The surface that this binder covered on ThiS, a sulfur carrier protein from Vibrio caribbeanicus, was a largely hydrophobic patch of beta strands, bordered by loops, a short helix and the C-terminal tail. The structures and binding effects were all computed rather than measured, and may be mistaken.

The target's sequence was: MTLEKHLSSRVSERVDNNTVNILLNGESRQVHQNSSLYTLVKQEKLIDRGVVIAINNQIIPHHQWEQKLMVEGDNISIFQAIAGG

The starting design, a helical minibinder of 74 residues, was: SKKEEAQQSLVKLAKRFAASGKNEEANDELARILAFVEYGYEDYFDEEEYEDFLEQLSEDEREEVEELVEILKQ

Modelled complex:
Amino acid sequence: MTLEKHLSSRVSERVDNNTVNILLNGESRQVHQNSSLYTLVKQEKLIDRGVVIAINNQIIPHHQWEQKLMVEGDNISIFQAIAGG
Amino acid sequence: SKKEEAQQSLVKLAKRFAASGKNEEANDELARILAFVEYGYEDYFDEEEYEDFLEQLSEDEREEVEELVEILKQ
Repeated sequence: MTLEKHLSSRVSERVDNNTVNILLNGESRQVHQNSSLYTLVKQEKLIDRGVVIAINNQIIPHHQWEQKLMVEGDNISIFQAIAGG
Repeated sequence: SKKEEAQQSLVKLAKRFAASGKNEEANDELARILAFVEYGYEDYFDEEEYEDFLEQLSEDEREEVEELVEILKQ
């Protein structure tokens, strides 16, 4: 039986106020409240040329990553382009 | 704007390809197109690789990609 089946009735299972839940390439992740996309990039060790990040299908330009805070429910996609020759 | 909508559509398409089990080469090419569109890195766009990629798609997928890329390259 999955843990989410009995959750419809109780609030005691709510996530800590210090974290928010996001999707990263389809997988659930918890990140610290007020974390930026830049923090996520560092945690995933993706600081490289050719990284494209979208939140809810909207591309977030590289120069905005430090300022873009992740919020509860953000659907984040990361695409890594490898340059050809 | 028209370009912003096309970017969002291309992102949605790339997510569908990843979810549908398209081969890794096709997913890599979409990532390169996104990088070229977003950053203007000419190293990521190769016309021959793009044409080979289009040949792997269904007719409907090809038309969708061609339309989006044409909008985004202007």

The binder's first helix lay against target Asn57, Ile59 and Phe79, while its second helix and the following loop reached target Val52, His62, Ala81 and Arg49. Each mutant was made from the best design so far, the template. Every replacement was in the binder, and the residues named as its contacts belonged to the target.

The first mutant combined p.Phe36Tyr, p.Tyr39Leu and p.Phe45Met. Neither phenylalanine had a lasting contact, but Tyr39, on the second helix, hydrogen-bonded to the backbone of target Val51 and rested against Val51, Val52 and His62. Predicted affinity fell sharply. No reliable bound arrangement emerged, perhaps partly because a leucine side chain cannot supply that hydrogen bond.

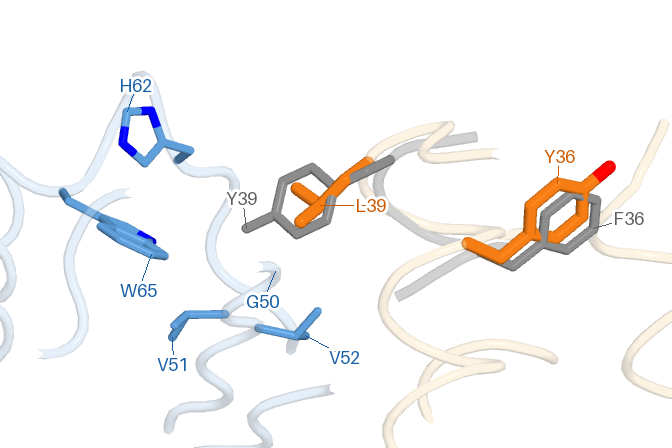
Replacements p.Tyr39Leu and p.Phe36Tyr near target Val51, Val52 and His62, with old side chains gray, new ones orange and target residues blue. The close-ups each come from a single predicted structure, whose polar contacts are dashed; the text follows the consensus of the predictions, so the two can differ.

Next came p.Asn27Lys, p.Asp43Glu and p.Ser58Asp. Of the old residues only Asp43, in the loop, reached the target, grazing Arg49, Ala83 and Gly84. This mutant underperformed in silico. Glu43 formed a salt bridge with target Arg49 and leaned on Ala83, while binder Tyr39 gained target Gly50 and binder Tyr44 lost target Ile82. These mixed changes did not readily explain the decline.

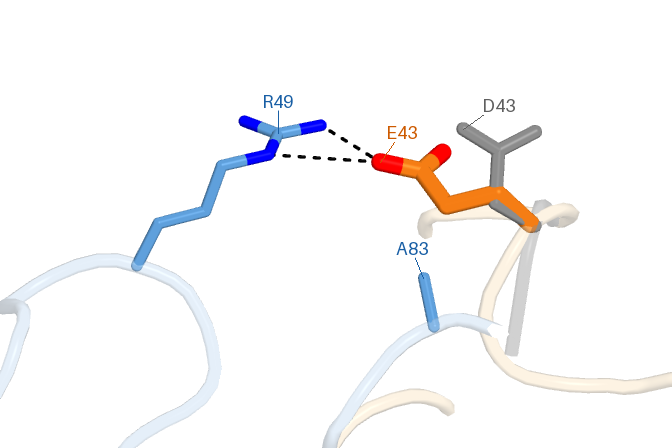
Replacement p.Asp43Glu beside target Arg49 and Ala83.

The third mutant carried p.Gln8Glu, p.Val11Glu and p.Ala35Ser. Val11, on the first helix, nestled among target Ala54, Asn57, Ile59 and Phe79. Binder Gln8 brushed Asn57 and Gln58, and binder Ala35 skimmed Gly50, Val52 and Ala81. The modelled interaction got much weaker, with no trustworthy placement of the binder. Burying a carboxylate in the valine's mostly nonpolar niche was a plausible cause.

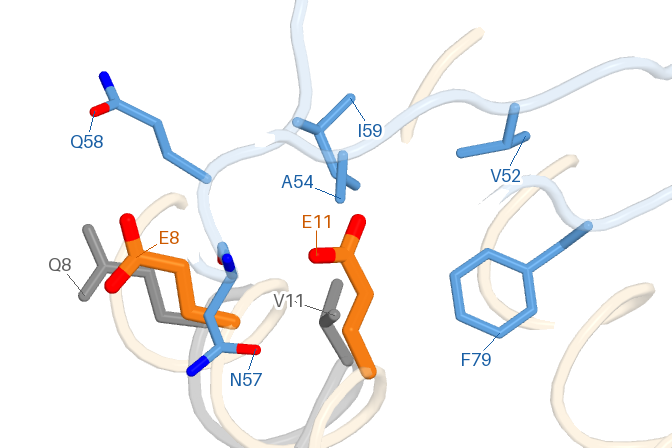
Replacements p.Val11Glu and p.Gln8Glu, overlaid on the template's pose, with target Ala54, Asn57, Gln58, Ile59 and Phe79.

In the mutant with p.Gln7Glu, p.Ala14Pro and p.Tyr39His, the old residues had touched target Ile59, Phe79 and the Val51, Val52 and His62 group, respectively. It was predicted to bind far worse, and its contacts could not be established. Proline may have disrupted the first helix, though the other replacements could have contributed.

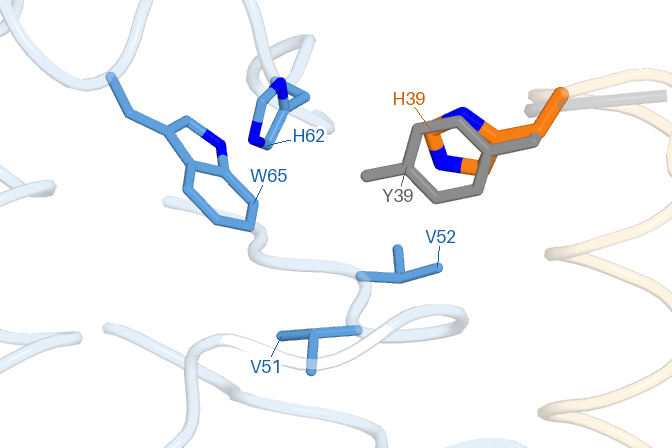
Replacement p.Tyr39His, overlaid on the template's pose, near target Val51, Val52, His62 and Trp65.

Then came p.Gln8Thr, p.Ala35Pro and p.Tyr41Asp. Binder Gln8 and Ala35 had only their light contacts, whereas Tyr41, in the loop, lay against target Arg49. Predicted affinity dropped steeply, and no convincing complex formed. A proline within the second helix and the loss of an aromatic face beside the arginine were both suspects.

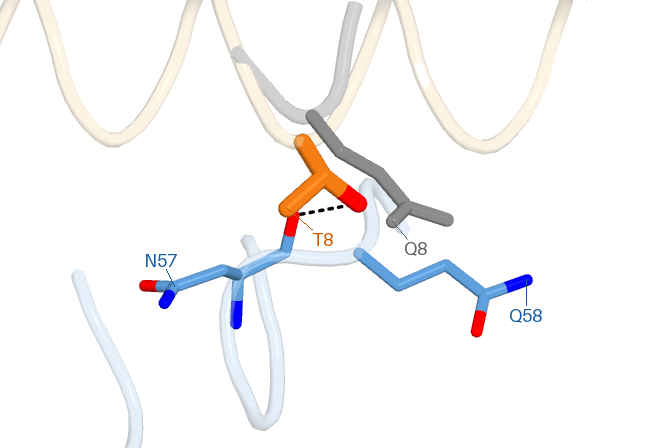
Replacement p.Gln8Thr beside target Asn57 and Gln58.

The sixth mutant brought together p.Val11Ala, p.Glu38Val and p.Tyr44Lys. Val11 had filled its niche, Glu38 had touched target Ile59, and Tyr44 had covered target Gly50 and the tail from Ala81 to Ala83. It was expected to be a much weaker binder. Its position on the target was uncertain, possibly because packing had been removed in several places at once.

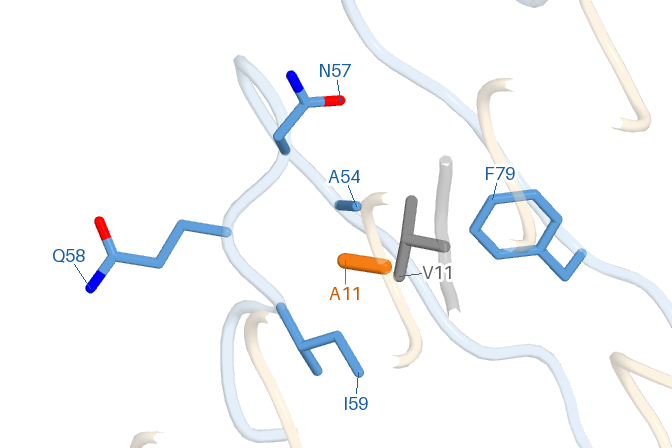
Replacement p.Val11Ala among target Ala54, Asn57, Ile59 and Phe79.

Another mutant combined p.Ala35Pro, p.Asp43Glu and p.Glu66Lys. Ala35 had sat lightly by target Gly50, Val52 and Ala81, Asp43 had grazed Arg49 and the tail, and Glu66 had no regular partner. It underperformed badly in silico and yielded no dependable pose. With so little direct contact at stake, distortion of the second helix by proline seemed a likely reason.

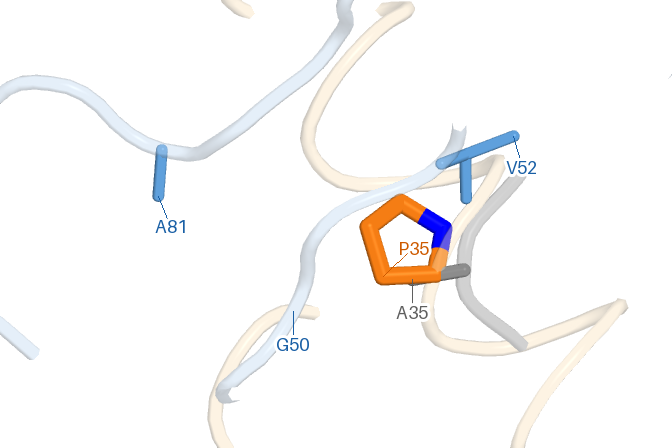
Replacement p.Ala35Pro near target Gly50, Val52 and Ala81.

The eighth mutant carried p.Gln8Arg, p.Ala18Arg and p.Lys22Arg. Gln8 had brushed target Asn57 and Gln58, while Ala18 and Lys22 made no lasting contact. Predicted affinity rose, and all three arginines passed into the new template. Arg8 lay against target Asn57 and hydrogen-bonded to Gln58. Arg18 hydrogen-bonded to target Asn25 and the backbone of Ile78 and rested on Phe79, while Arg22 remained without a partner. Arginine's long stem and hydrogen-donating tip probably let the first helix reach the polar rim of the patch, although no replacement was tested alone.

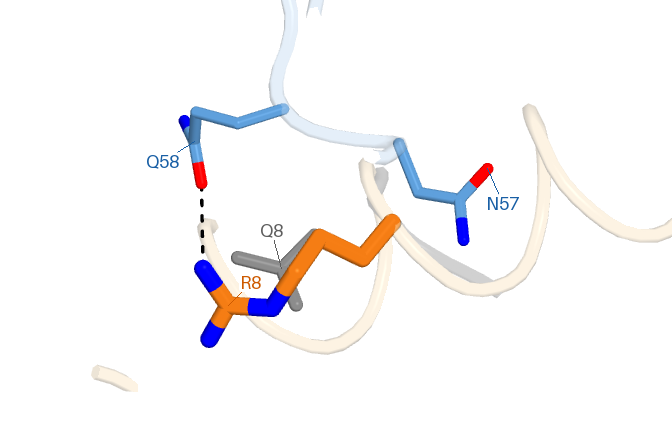
Replacement p.Gln8Arg beside target Asn57 and Gln58.

That template received p.Arg8Gly, p.Arg32Glu and p.Asp43Ile. Arg8 had held target Asn57 and Gln58, Arg32 had touched Ala81 and hydrogen-bonded to the Ile82 backbone, and Asp43 by now had a salt bridge with Arg49. The modelled interaction got weaker. Gly8 only grazed Asn57, Glu32 kept Ala81 without the hydrogen bond, and Ile43 had no stable contact. Other contacts shifted in both directions, but the lost polar links offered a reasonable explanation.

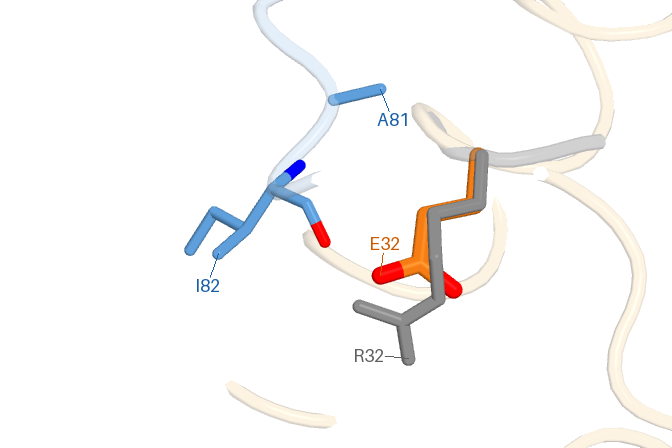
Replacement p.Arg32Glu beside target Ala81 and Ile82.

The tenth mutant combined p.Gln7Glu, p.Val11Phe and p.Arg32Asn, at residues that had met target Ile59, the niche around Ala54, and the tail at Ala81 and Ile82, respectively. It was predicted to bind much worse and could not be placed with confidence. A phenyl ring may have been too bulky for the space that valine occupied.

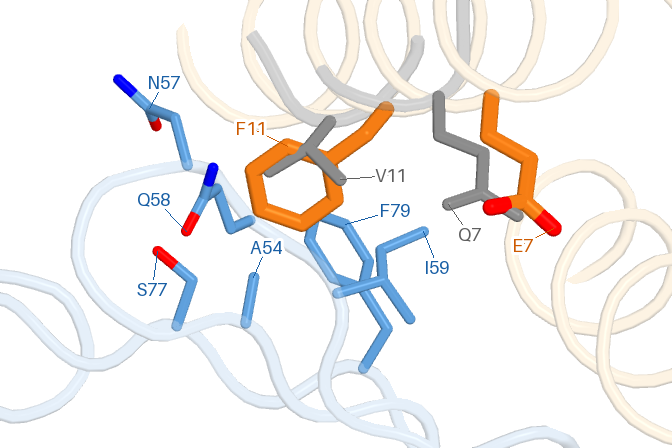
Replacements p.Val11Phe and p.Gln7Glu near target Ala54, Asn57, Ile59 and Phe79.

Next were p.Val11Ala, p.Ala31Lys and p.Tyr41Phe. Val11 had sat in its niche, Ala31 against target Ala81, and Tyr41 against target Arg49. Predicted affinity fell a long way, leaving no reliable contacts to inspect. Alanine may have underfilled the niche, and lysine may have crowded the target's tail.

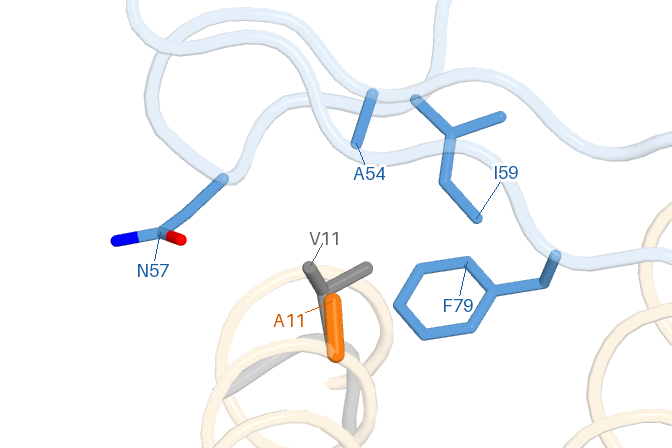
Replacement p.Val11Ala, overlaid on the template's pose, among target Ala54, Asn57, Ile59 and Phe79.

The replacements p.Val11Glu, p.Arg32Gln and p.Tyr41Phe altered the residues facing that same niche, the target's tail and target Arg49. A far weaker binder was predicted, again without a settled pose. Every mutant that changed binder Val11 had fared very poorly, suggesting a need for both its size and its nonpolar character, though other replacements were always present.

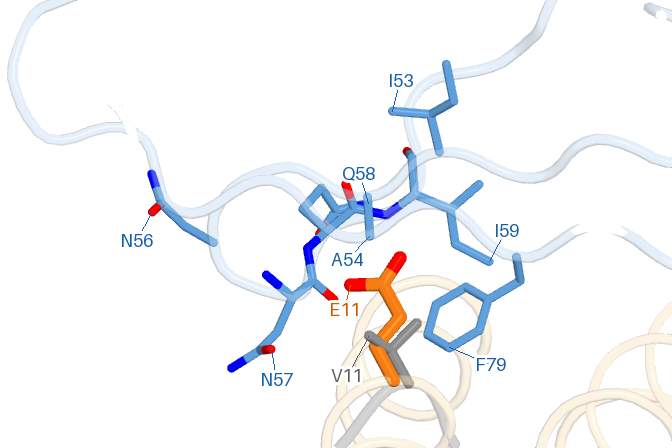
Replacement p.Val11Glu, overlaid on the template's pose, among target Ala54, Asn57, Ile59 and Phe79.

The thirteenth mutant carried p.Gln7Asp, p.Leu34Phe and p.Tyr41Ile, where the old side chains had rested on target Ile59, Phe79 and Arg49, respectively. It underperformed by a wide margin in silico. Asp7 kept Ile59 and Phe34 spread across Val52, Ile59 and Phe79, but Ile41 scarcely reached Arg49, and binder Lys15 lost a contact with target Ser77. The loosened hold on Arg49 may have mattered, as may the added bulk or charge against the hydrophobic strands.

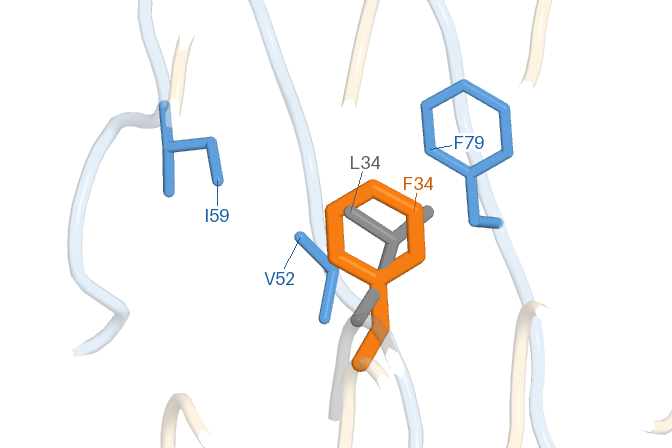
Replacement p.Leu34Phe near target Val52, Ile59 and Phe79.

Then came p.Gln7Leu, p.Arg18Ala and p.Glu59Asp. Gln7 had touched target Ile59, Arg18 had engaged Asn25, Ile78 and Phe79, and binder Glu59 had no regular partner. The modelled interaction became far weaker. Leu7 still met Ile59, whereas binder Ala18 and Asp59 made no lasting contact. The clearest loss was the arginine's hydrogen bonds and packing, which supported a role for it in the earlier gain.

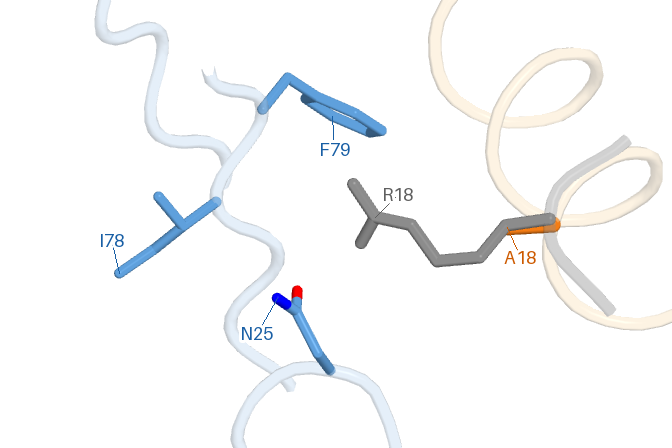
Replacement p.Arg18Ala near target Asn25, Ile78 and Phe79.

The fifteenth mutant combined p.Gln7Ala, p.Glu38Asp and p.Tyr39Arg. Gln7 and Glu38 had both leaned on target Ile59, while Tyr39 had touched Gly50, Val51 and His62 and hydrogen-bonded to the Val51 backbone. It was predicted to bind better and became the template, with all three replacements. Arg39 formed a salt bridge with target Asp48, hydrogen-bonded to the backbones of Asp48, Arg49 and Val51, and lay against Arg49 and His62. Asp38 touched Val52 and Ile59, Ala7 only skimmed Ile59, and binder Leu34 gained target Val52. A charged tip with several hydrogen-bond donors plausibly suited this target loop in a way that tyrosine, leucine and histidine could not, though its share of the gain was not isolated.

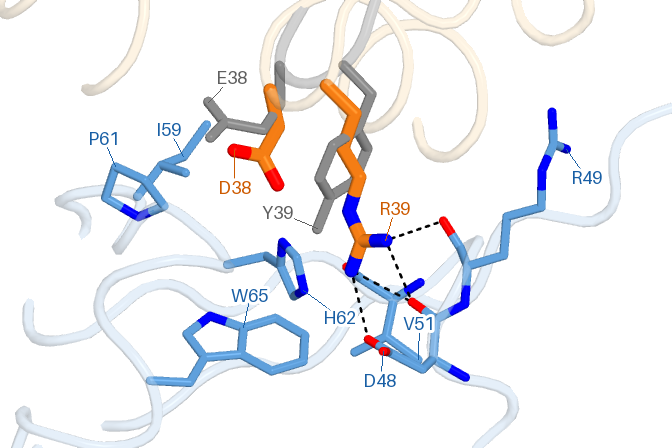
Replacements p.Tyr39Arg and p.Glu38Asp near target Asp48, Arg49, Val51, Ile59 and His62.

That template received p.Asp28Ser, p.Asp38Val and p.Phe45Met. Only Asp38 had consistently touched the target, at Val52 and Ile59. Predicted affinity fell heavily, and no credible complex emerged. Both mutants with valine at binder position 38 had done very poorly, perhaps because its branched side chain sits uneasily in a helix, although losing Phe45 might also have disturbed the binder's fold.

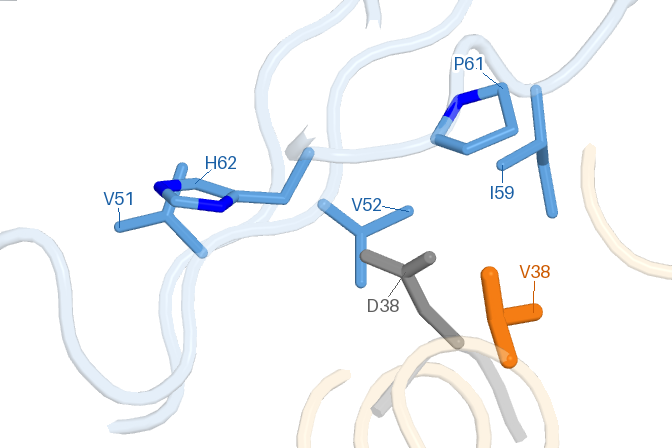
Replacement p.Asp38Val near target Val52, Ile59, Pro61 and His62.

The best design overall was therefore the fifteenth mutant, carrying p.Gln7Ala, p.Gln8Arg, p.Ala18Arg, p.Lys22Arg, p.Glu38Asp and p.Tyr39Arg. It was expected to be a far stronger binder than the starting design, and its interface was modelled with confidence. Its sequence was: SKKEEAARSLVKLAKRFRASGRNEEANDELARILAFVDRGYEDYFDEEEYEDFLEQLSEDEREEVEELVEILKQ

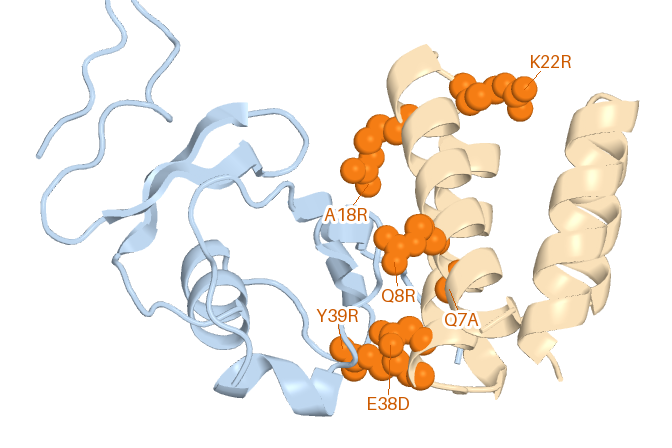
The whole final complex, with the target pale blue, the binder pale orange and side chains that differ from the start as orange spheres.

What the predictions favored against this target was a closely fitted nonpolar center with long hydrogen-bond donors around it. At the center, binder Val11, Ala14 and Leu34 covered target Val52, Ala54, Ile59 and Phe79, with binder Asp38 alongside. At the rim, binder Arg18 reached target Asn25 and the Ile78 backbone, binder Arg39 engaged target Asp48 and the neighboring backbone, and binder Arg8 and Lys15 held the target loop at Asn56 and Asn57. Binder Ala31, Arg32 and Tyr44 met the target's tail, while binder Tyr41 and Asp43 offered an aromatic face and a negative charge to target Arg49. Although replacements always came in groups, the predictions argued against proline in the two contacting helices, a charged, smaller or much larger residue at binder position 11, valine at position 38, and stripping away the arginines that bonded to the rim.